# Antibody swaps against a Bacteroidota EFTu/EF1A domain protein

The target is a translation elongation factor EFTu/EF1A C-terminal domain-containing protein from Bacteroidota.

Target sequence, possibly a single domain: MEKLFKIKAEIKVDEKSVRTWPIKNGYRPGFNFINESQTSGSIKLLEKDSLKPGDLGRVEISFVSDALLGKIDFGTEFKFYEGRNEIGKGKVLQILGWLEHCNL

Starting antibody Fv, numbered sequentially along its heavy (H:) and light (L:) chains: VH: QVQLLQSGAELVRPGASVTLSCKASGYDFLNKYIHWVKQTPVRGLDWIGAFDPAFGDKASNQKVKGRAILTADKSSSTAYMELRSLTSEDSAVYYCTRRDYSTDEVVWGTGTTVTVSS VL: DVLMTQTPLSLPVSLGGQASISCRSSQSLLDPEGDNWLEWYLQKPGQSPKLLIYKASNRASGVPDRFSGSGSGTDFTLKISRVETEDLGVYYCFQHLEYPRTFGGGTKLEIK

Predicted complex (target, then binder):
């Protein structure tokens, strides 16, 4: 049983990035919250099967570490990256907490 | 039936400012960027910039030297472009556009003619 | 900036003839997935530009099959067979791989 730090967020895929293929479940970019190092997290789409450039969508994001616990809250804005390429932006809608990972 | 309805023609003097509007309908305004394009007979089509109504992300062509200010009003689904310090070189037709990468469709606005006369 | 060089600037053609327009980009428009971020537009007098071709070679909805796009990377061609009066106007190529988005200088298609 592993714990994950989970949040709900709304994200927008950047039109000006070089990435042209859609974001799907299991996408694992680096996340940058203001004044924090990049933290890898896994995206789960809540409403759509994919997000393409320019799309806005609601997601759940899971982090394998609790490093962000207590440092972010409702309304915190963030960016997400593939390497140094900014792929998009987002805003925290809900802190779900440091939770046990459910098996399939 | 995505539509971009643009404001009417503007006649302005050099040195003034003008604000052009682009009212979107037929889709969720926050889901896509709005782009602005300038057209003159001599230069053809020139991209001016883009604005993301959801997070306020914006980019502008260096050719406009910060004189184009891009904004939006979420409640009215309307994008705006303010052009400042107008010269005769700003006389043009201005379009807004919206692209959907899922459908590969692009919608062009109706266009707004700006005439800067001395 | 990606420079888009379009030739010719003016293209006189006979009705029923064939037209060919060239567009060259200063950088490759090919993405890692194999798509070219190149479009062709036609603008008729008094109208907004109309998309003809997307991803270099795909016809937009409602565009007749006498329009065809080809090319990859930096060199692209629009061909028009059996030119009709409705085809007259100014043609633009357009790259949207990166900002600033850039257009070719345009090609005016006109009757000889």
């Amino acid at each position: 049983m592993e714990k994950l730090f989970k949040i709900k967020a709304e994200i927008k895929v950047d039109e000006k990035s070089v990435r042209t293929w859609p974001i799907k479940n299991g996408y694992r970019p680096g996340f940058n919250f203001i004044n924090e190092s990049q933290t890898s997290g896994s995206i789960k789409l809540l409403e759509k099967d994919s997000l393409k450039p320019g799309d806005l969508g609601r997601v759940e994001i899971s982090f394998v570490s609790d490093a962000l616990l207590g440092k972010i809250d409702f309304g915190t804005e963030f960016k997400f990256y593939e390497g140094r390429n900014e792929i998009g932006k987002g805003k925290v809608l809900q802190i779900l907490g440091w939770l046990e990972h459910c098996n399939l | 039936q995505v539509q971009l309805l643009q404001s009417g023609a503007e006649l302005v003097r050099p040195g003034a400012s003008v604000t052009l509007s682009c009212k979107a309908s037929g889709y969720d305004f926050l889901n896509k960027y709005i782009h602005w394009v300038k057209q003159t007979p001599v230069r053809g089509l020139d991209w001016i910039g883009a604005f993301d109504p959801a997070f306020g992300d914006k980019a502008s062509n260096q050719k406009v030297k910060g004189r184009a200010i891009l904004t939006a009003d979420k409640s009215s689904s309307t994008a705006y472009m303010e052009l400042r310090s107008l010269t005769s070189e700003d006389s043009a037709v201005y379009y807004c556009t919206r692209r959907d990468y899922s459908t590969d469709e692009v919608v062009w606005g109706t266009g707004t003619t700006v005439t800067v006369s001395s | 900036d990606v420079l888009m060089t379009q030739t010719p600037l003016s293209l006189p053609v006979s009705l029923g003839g064939q037209a060919s327009i060239s567009c060259r980009s200063s950088q490759s428009l090919l993405d890692p997935e194999g798509d070219n971020w190149l479009e062709w537009y036609l603008q008729k007098p008094g109208q907004s530009p109309k998309l003809l071709i997307y991803k270099a070679s795909n016809r937009a909805s409602g565009v007749p099959d006498r329009f065809s796009g080809s090319g990859s990377g930096t060199d692209f061609t629009l061909k028009i067979s059996r030119v009709e009066t409705e085809d007259l106007g100014v043609y633009y190529c357009f790259q949207h791989l990166e900002y600033p988005r850039t257009f070719g200088g345009g090609t005016k298609l006109e009757i000889k």

Every structure and change in binding described here is a computed prediction, with nothing measured.

## H:F55→D + H:S102→W

This variant underperforms the starting design in silico by a wide margin. H:F55, in CDR-H2, lies against target K12, L56, K89, G90 and K91. Aspartate might complement those lysines, but it gives up a broad nonpolar face, while tryptophan adds bulk where H:S102 only grazes target K52 and D55. No reliable pose emerges to show which matters.

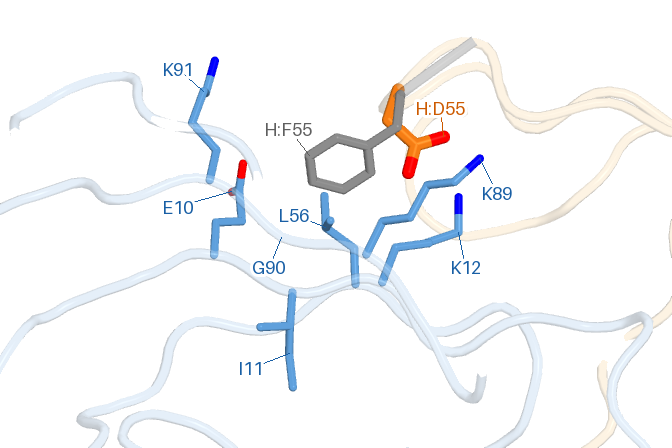
H:F55→D near target K12, L56 and K89–K91, overlaid on the earlier pose, with the old side chain gray, the new one orange and target residues blue. Only one of the repeated predictions is pictured each time, with dashes for its possible hydrogen bonds; the discussion ignores those that don't recur across predictions.

## H:P53→E + H:Y101→W + L:L97→Y

The result is a large predicted loss. H:Y101, in CDR-H3, rests on target E15 and P53, where tryptophan may be too big. H:P53 and L:L97 only brush target K12 and S17, though replacing a proline could loosen CDR-H2.

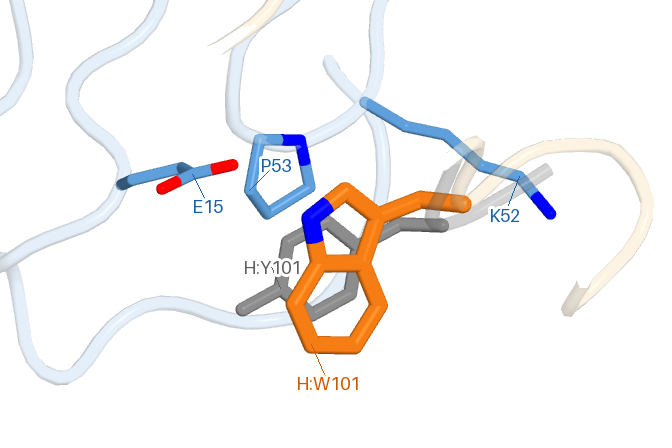
H:Y101→W overlaid on the earlier pose, beside target E15, K52 and P53.

## H:N31→D + H:K32→Y + H:S102→Y

Together these swaps are expected to hurt badly. H:K32, in CDR-H1, forms a salt bridge with target D55 that neutral tyrosine cannot replace. That is a plausible cause, since the other two positions touch the target only lightly, but the variant's placement is too uncertain to confirm it.

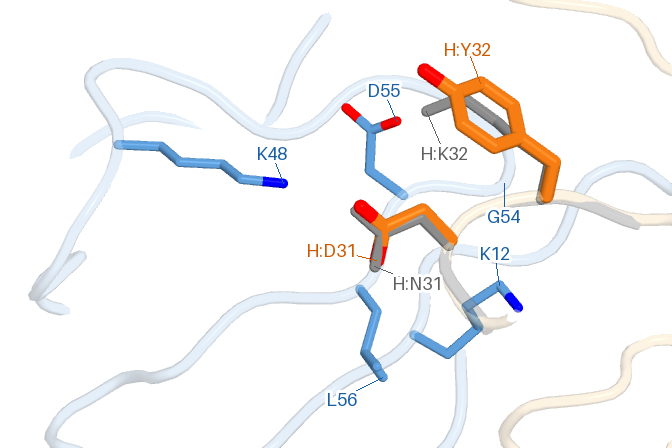
H:N31→D + H:K32→Y overlaid on the earlier pose, near target K12, K48 and D55.

## H:Y101→N + L:Y99→F

This pair falls far behind in silico. Asparagine removes the ring that covers target E15 and P53. Phenylalanine keeps the CDR-L3 ring that meets target K16, but drops its hydroxyl. Either loss could contribute.

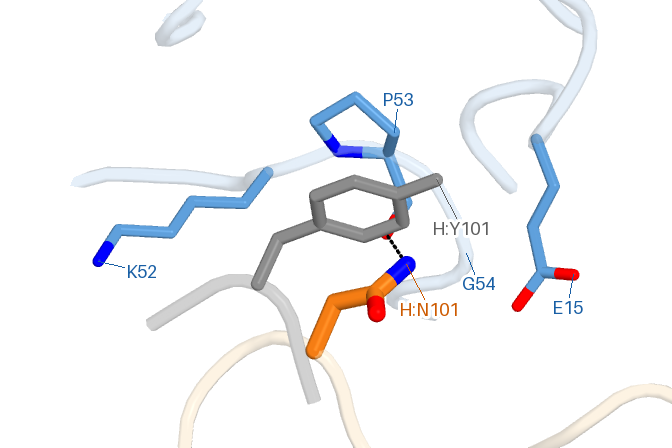
H:Y101→N with target E15, K52, P53 and G54.

## H:S102→R + L:W37→Y

A steep predicted loss follows. Arginine could in principle pair with target D55, but it also brings a long, positive side chain near target K52. Tyrosine shrinks the CDR-L1 ring that leans on target T20. Neither effect can be checked without a dependable pose.

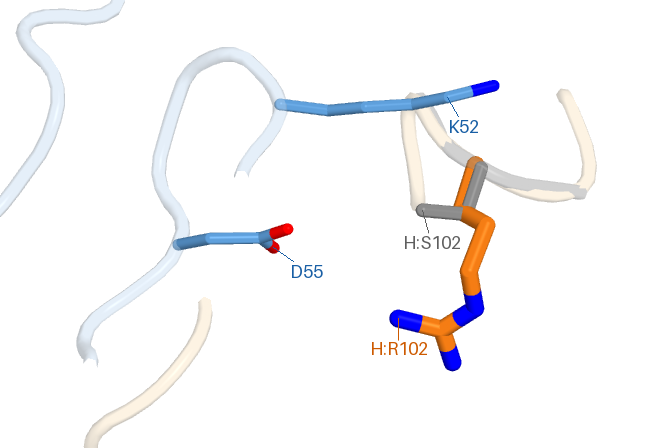
H:S102→R overlaid on the earlier pose, near target K52 and D55.

## H:D52→E + L:D31→K + L:E33→L

The variant strongly underperforms in silico. H:D52 forms a salt bridge with target K12, and glutamate's extra carbon may misplace the charge. In CDR-L1, the swaps replace an aspartate hydrogen-bonded to target T20 and a glutamate resting on target W21, so three contacts are disturbed at once.

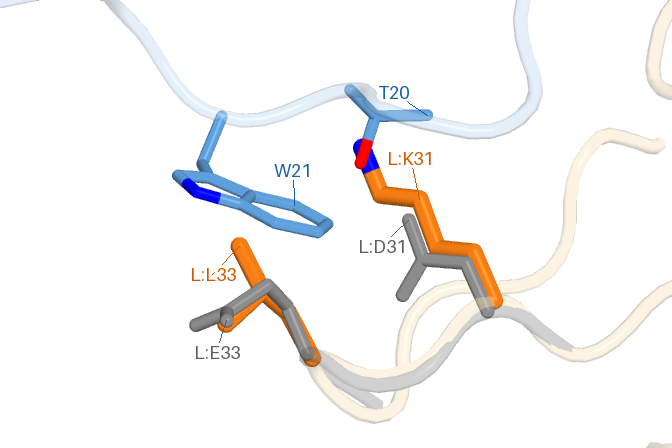
L:D31→K + L:E33→L overlaid on the earlier pose, beside target T20 and W21.

## H:Y33→R + H:K58→T

These swaps are expected to hurt severely. H:Y33, in CDR-H1, fits against target K12, E15 and G54. Arginine might attract E15, but it loses the ring and puts positive charge near K12. H:K58 has no lasting target contact, making H:Y33→R the likelier cause.

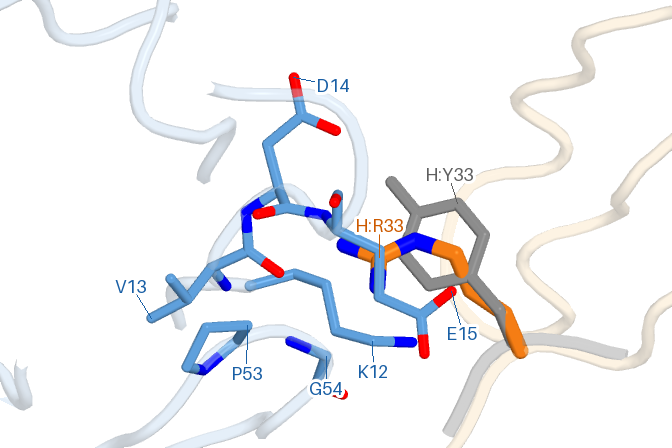
H:Y33→R overlaid on the earlier pose, among target K12, E15 and G54.

## H:Y33→L + L:Y99→F

The predicted loss is large. Leucine is nonpolar but lacks tyrosine's reach and flat face, so it may fill the space by target K12, E15 and G54 poorly. The missing L:Y99 hydroxyl, near target K16, could share the blame.

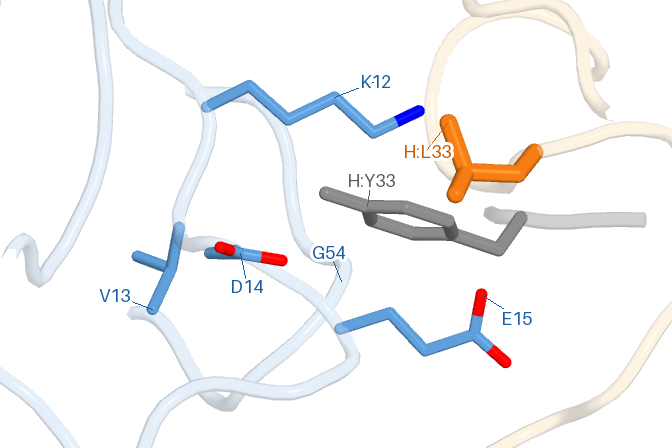
H:Y33→L with target K12–E15 and G54.

## H:Y33→W + H:S102→E + L:W37→Y

In silico, this trio underperforms heavily. Tryptophan keeps H:33 aromatic but may overfill its site. Glutamate adds negative charge near target K52 and D55, and the ring against target T20 gets smaller. All three H:Y33 replacements accompany losses, suggesting a specific fit for tyrosine, although none comes alone.

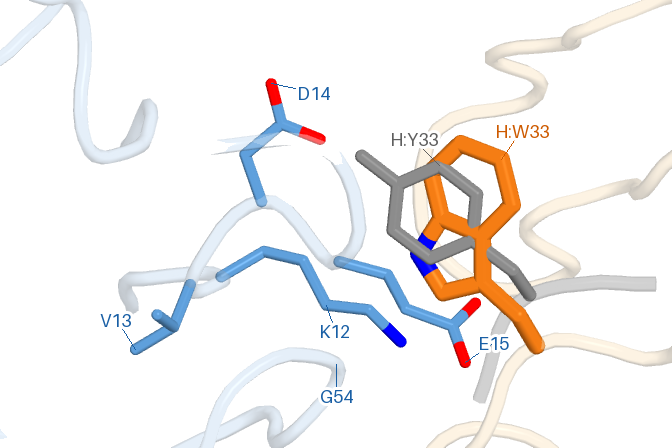
H:Y33→W with target K12–E15 and G54.

## H:F55→L + H:Y101→F + L:P32→L

The combination brings a major predicted loss. Leucine offers less surface to the target's K89–K91 strand, and H:101 loses its hydroxyl near target E15 and P53. L:P32 has no stable contact here, but may help shape CDR-L1. Even modest swaps leave the antibody without a convincing placement.

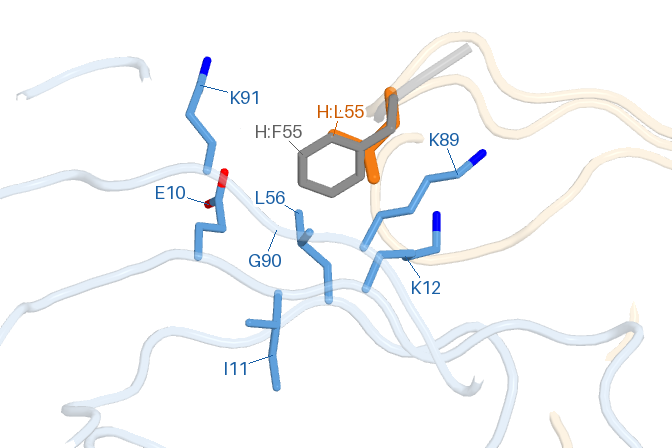
H:F55→L overlaid on the earlier pose, against target K12, L56 and K89–K91.

## H:N31→L + L:R101→D

This pair is expected to hurt a great deal. L:R101, in CDR-L3, hydrogen-bonds to the backbone of target E15. Aspartate cannot donate that bond and may repel the glutamate. Leucine, meanwhile, puts a nonpolar group at H:31, near the charged target residues K12, K48 and D55.

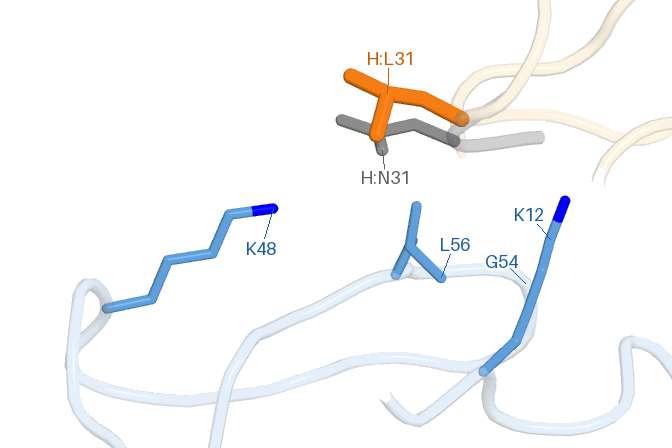
H:N31→L with target K12, K48, G54 and L56.

## H:S102→G + L:W37→L

This variant outperforms the starting design in silico by a wide margin and becomes the best design so far. Neither new residue keeps a steady target contact: the light touch on K52 and D55 goes, as does the tryptophan's packing on T20.

The gains appear elsewhere. H:D100 forms a salt bridge with target K52, H:Y101 settles against K52 and leaves E15, and L:E33 meets target P22. H:F55 loses its contact with target L56. Glycine's flexibility and leucine's smaller size may let the loops reseat, which would fit the losses with larger residues at H:102. The two swaps cannot be credited separately, and both are carried forward.

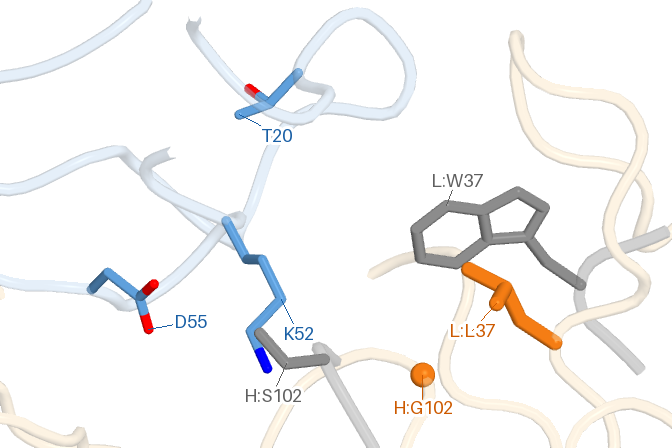
H:S102→G + L:W37→L with target T20, K52 and D55.

## H:L30→F + L:R101→G

Against the new best design, this is a large predicted loss. L:R101 now has both a salt bridge and a backbone hydrogen bond with target E15, and glycine can supply neither. H:L30 holds target K12 through a backbone hydrogen bond, which phenylalanine could keep unless its bulk shifts the loop.

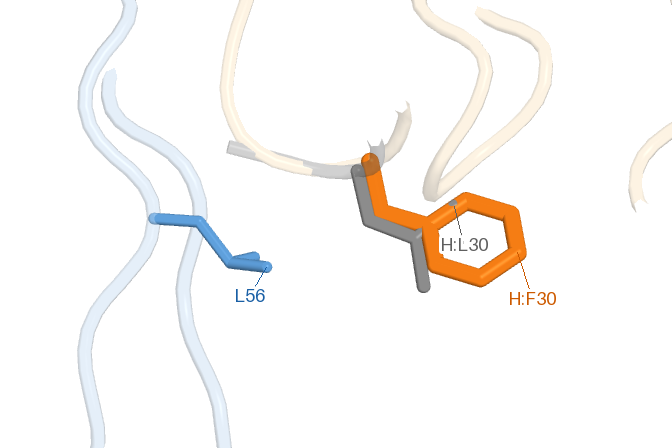
H:L30→F beside target L56.

## H:N31→R + H:F55→N

The variant underperforms sharply in silico. Arginine adds positive charge near target K12, while asparagine removes the ring lying across K12 and K89–K91. Aspartate, leucine and asparagine at H:55 all appear in predicted losses, consistent with a need for an aromatic face.

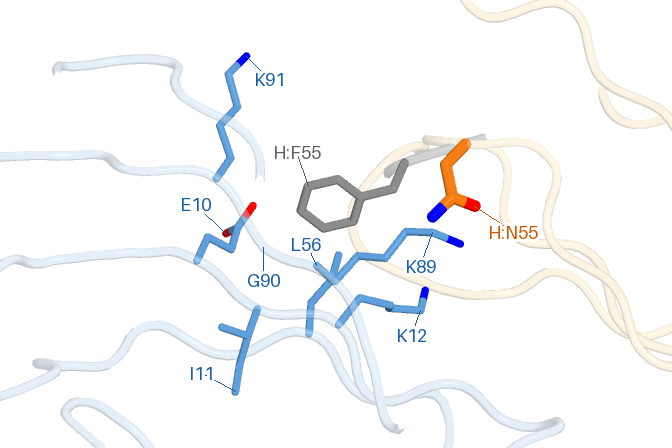
H:F55→N with target K12, L56 and K89–K91.

## H:N31→D + L:L30→V + L:E33→N

These swaps give a clear predicted gain, and all three join the best design so far. Where H:N31 only skimmed the surface, H:D31 forms a salt bridge with target K48, a backbone hydrogen bond with K12 and a hydrogen bond to the backbone of L56. L:N33 trades packing on target P22 for packing on W21 and a backbone hydrogen bond with T20. L:30 still has no steady contact.

Elsewhere, H:Y101 and L:D31 pack against target T20, while L:P32 leaves W21. H:D57 packs against target K89, losing both a salt bridge with K16 and an unfavorable approach to D14.

Short polar side chains seem to suit H:31 and L:33, though no swap is isolated. H:N31→D also appears in the earlier loss with H:K32→Y + H:S102→Y, so its partners or the changed background probably make the difference.

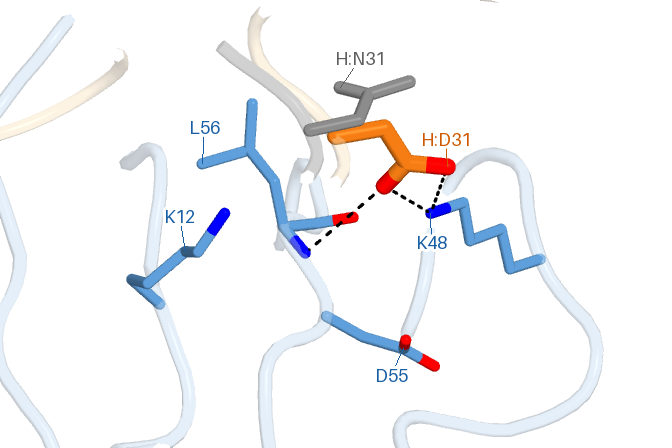
H:N31→D with target K12, K48, D55 and L56.

## H:L30→T + H:D31→E + H:D52→S

This set is expected to hurt greatly. All three original residues engage target K12. Serine removes the H:D52 salt bridge, glutamate may overshoot H:D31's fit with target K48 and L56, and threonine could disturb the backbone at H:30. No trustworthy pose separates these effects.

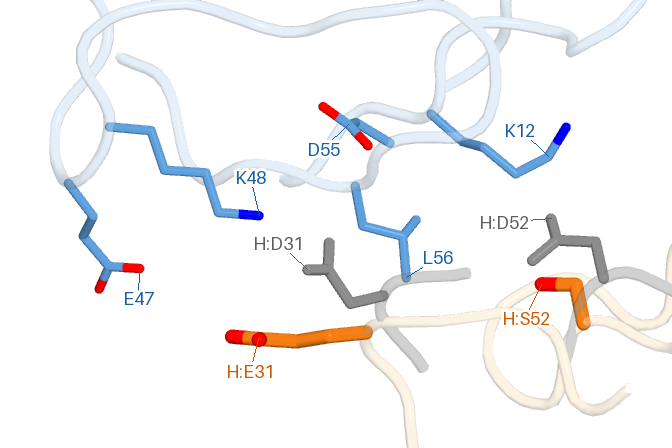
H:D31→E + H:D52→S with target K12, E47, K48, D55 and L56.

## What the predictions favor

The best design overall carries H:N31→D + H:S102→G + L:L30→V + L:E33→N + L:W37→L. It far outperforms the start in silico, with moderate confidence in the modelled interface.

Final sequences: VH: QVQLLQSGAELVRPGASVTLSCKASGYDFLDKYIHWVKQTPVRGLDWIGAFDPAFGDKASNQKVKGRAILTADKSSSTAYMELRSLTSEDSAVYYCTRRDYGTDEVVWGTGTTVTVSS VL: DVLMTQTPLSLPVSLGGQASISCRSSQSLVDPNGDNLLEWYLQKPGQSPKLLIYKASNRASGVPDRFSGSGSGTDFTLKISRVETEDLGVYYCFQHLEYPRTFGGGTKLEIK

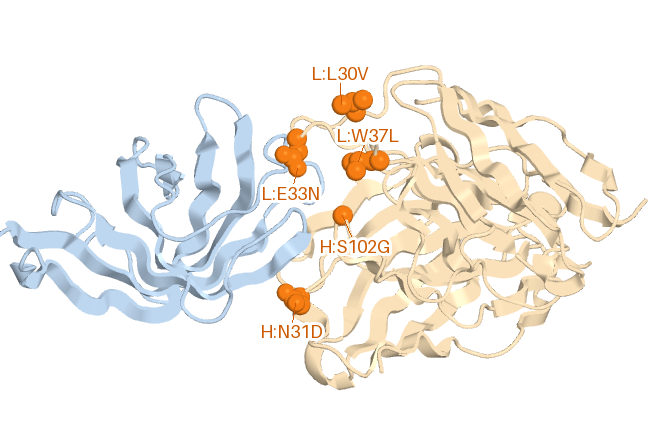
The final complex, with the target pale blue, the binder pale orange and side chains that differ from the start as orange spheres.

The predictions favor matched charges on this lysine-rich surface. Aspartates at H:31, H:52, H:57 and H:100 pair with target K48, K12, K89 and K52, respectively. H:K32 answers target D55, while L:R101, H:H35 and L:Y99 hold target E15.

Aromatic rings supply much of the packing: H:Y33 on target K12, E15 and G54, H:F55 on K12 and K89–K91, and H:Y101 on T20, K52 and P53. Around these, the models favor glycine at H:102, leucine at L:37 and asparagine at L:33, beside target T20 and W21.

Because every swap comes with others, the cautions are inferences. The predictions argue against bulk at H:102, replacing those three rings, removing the charge at H:32 or L:101, and lengthening the aspartates at H:31 and H:52.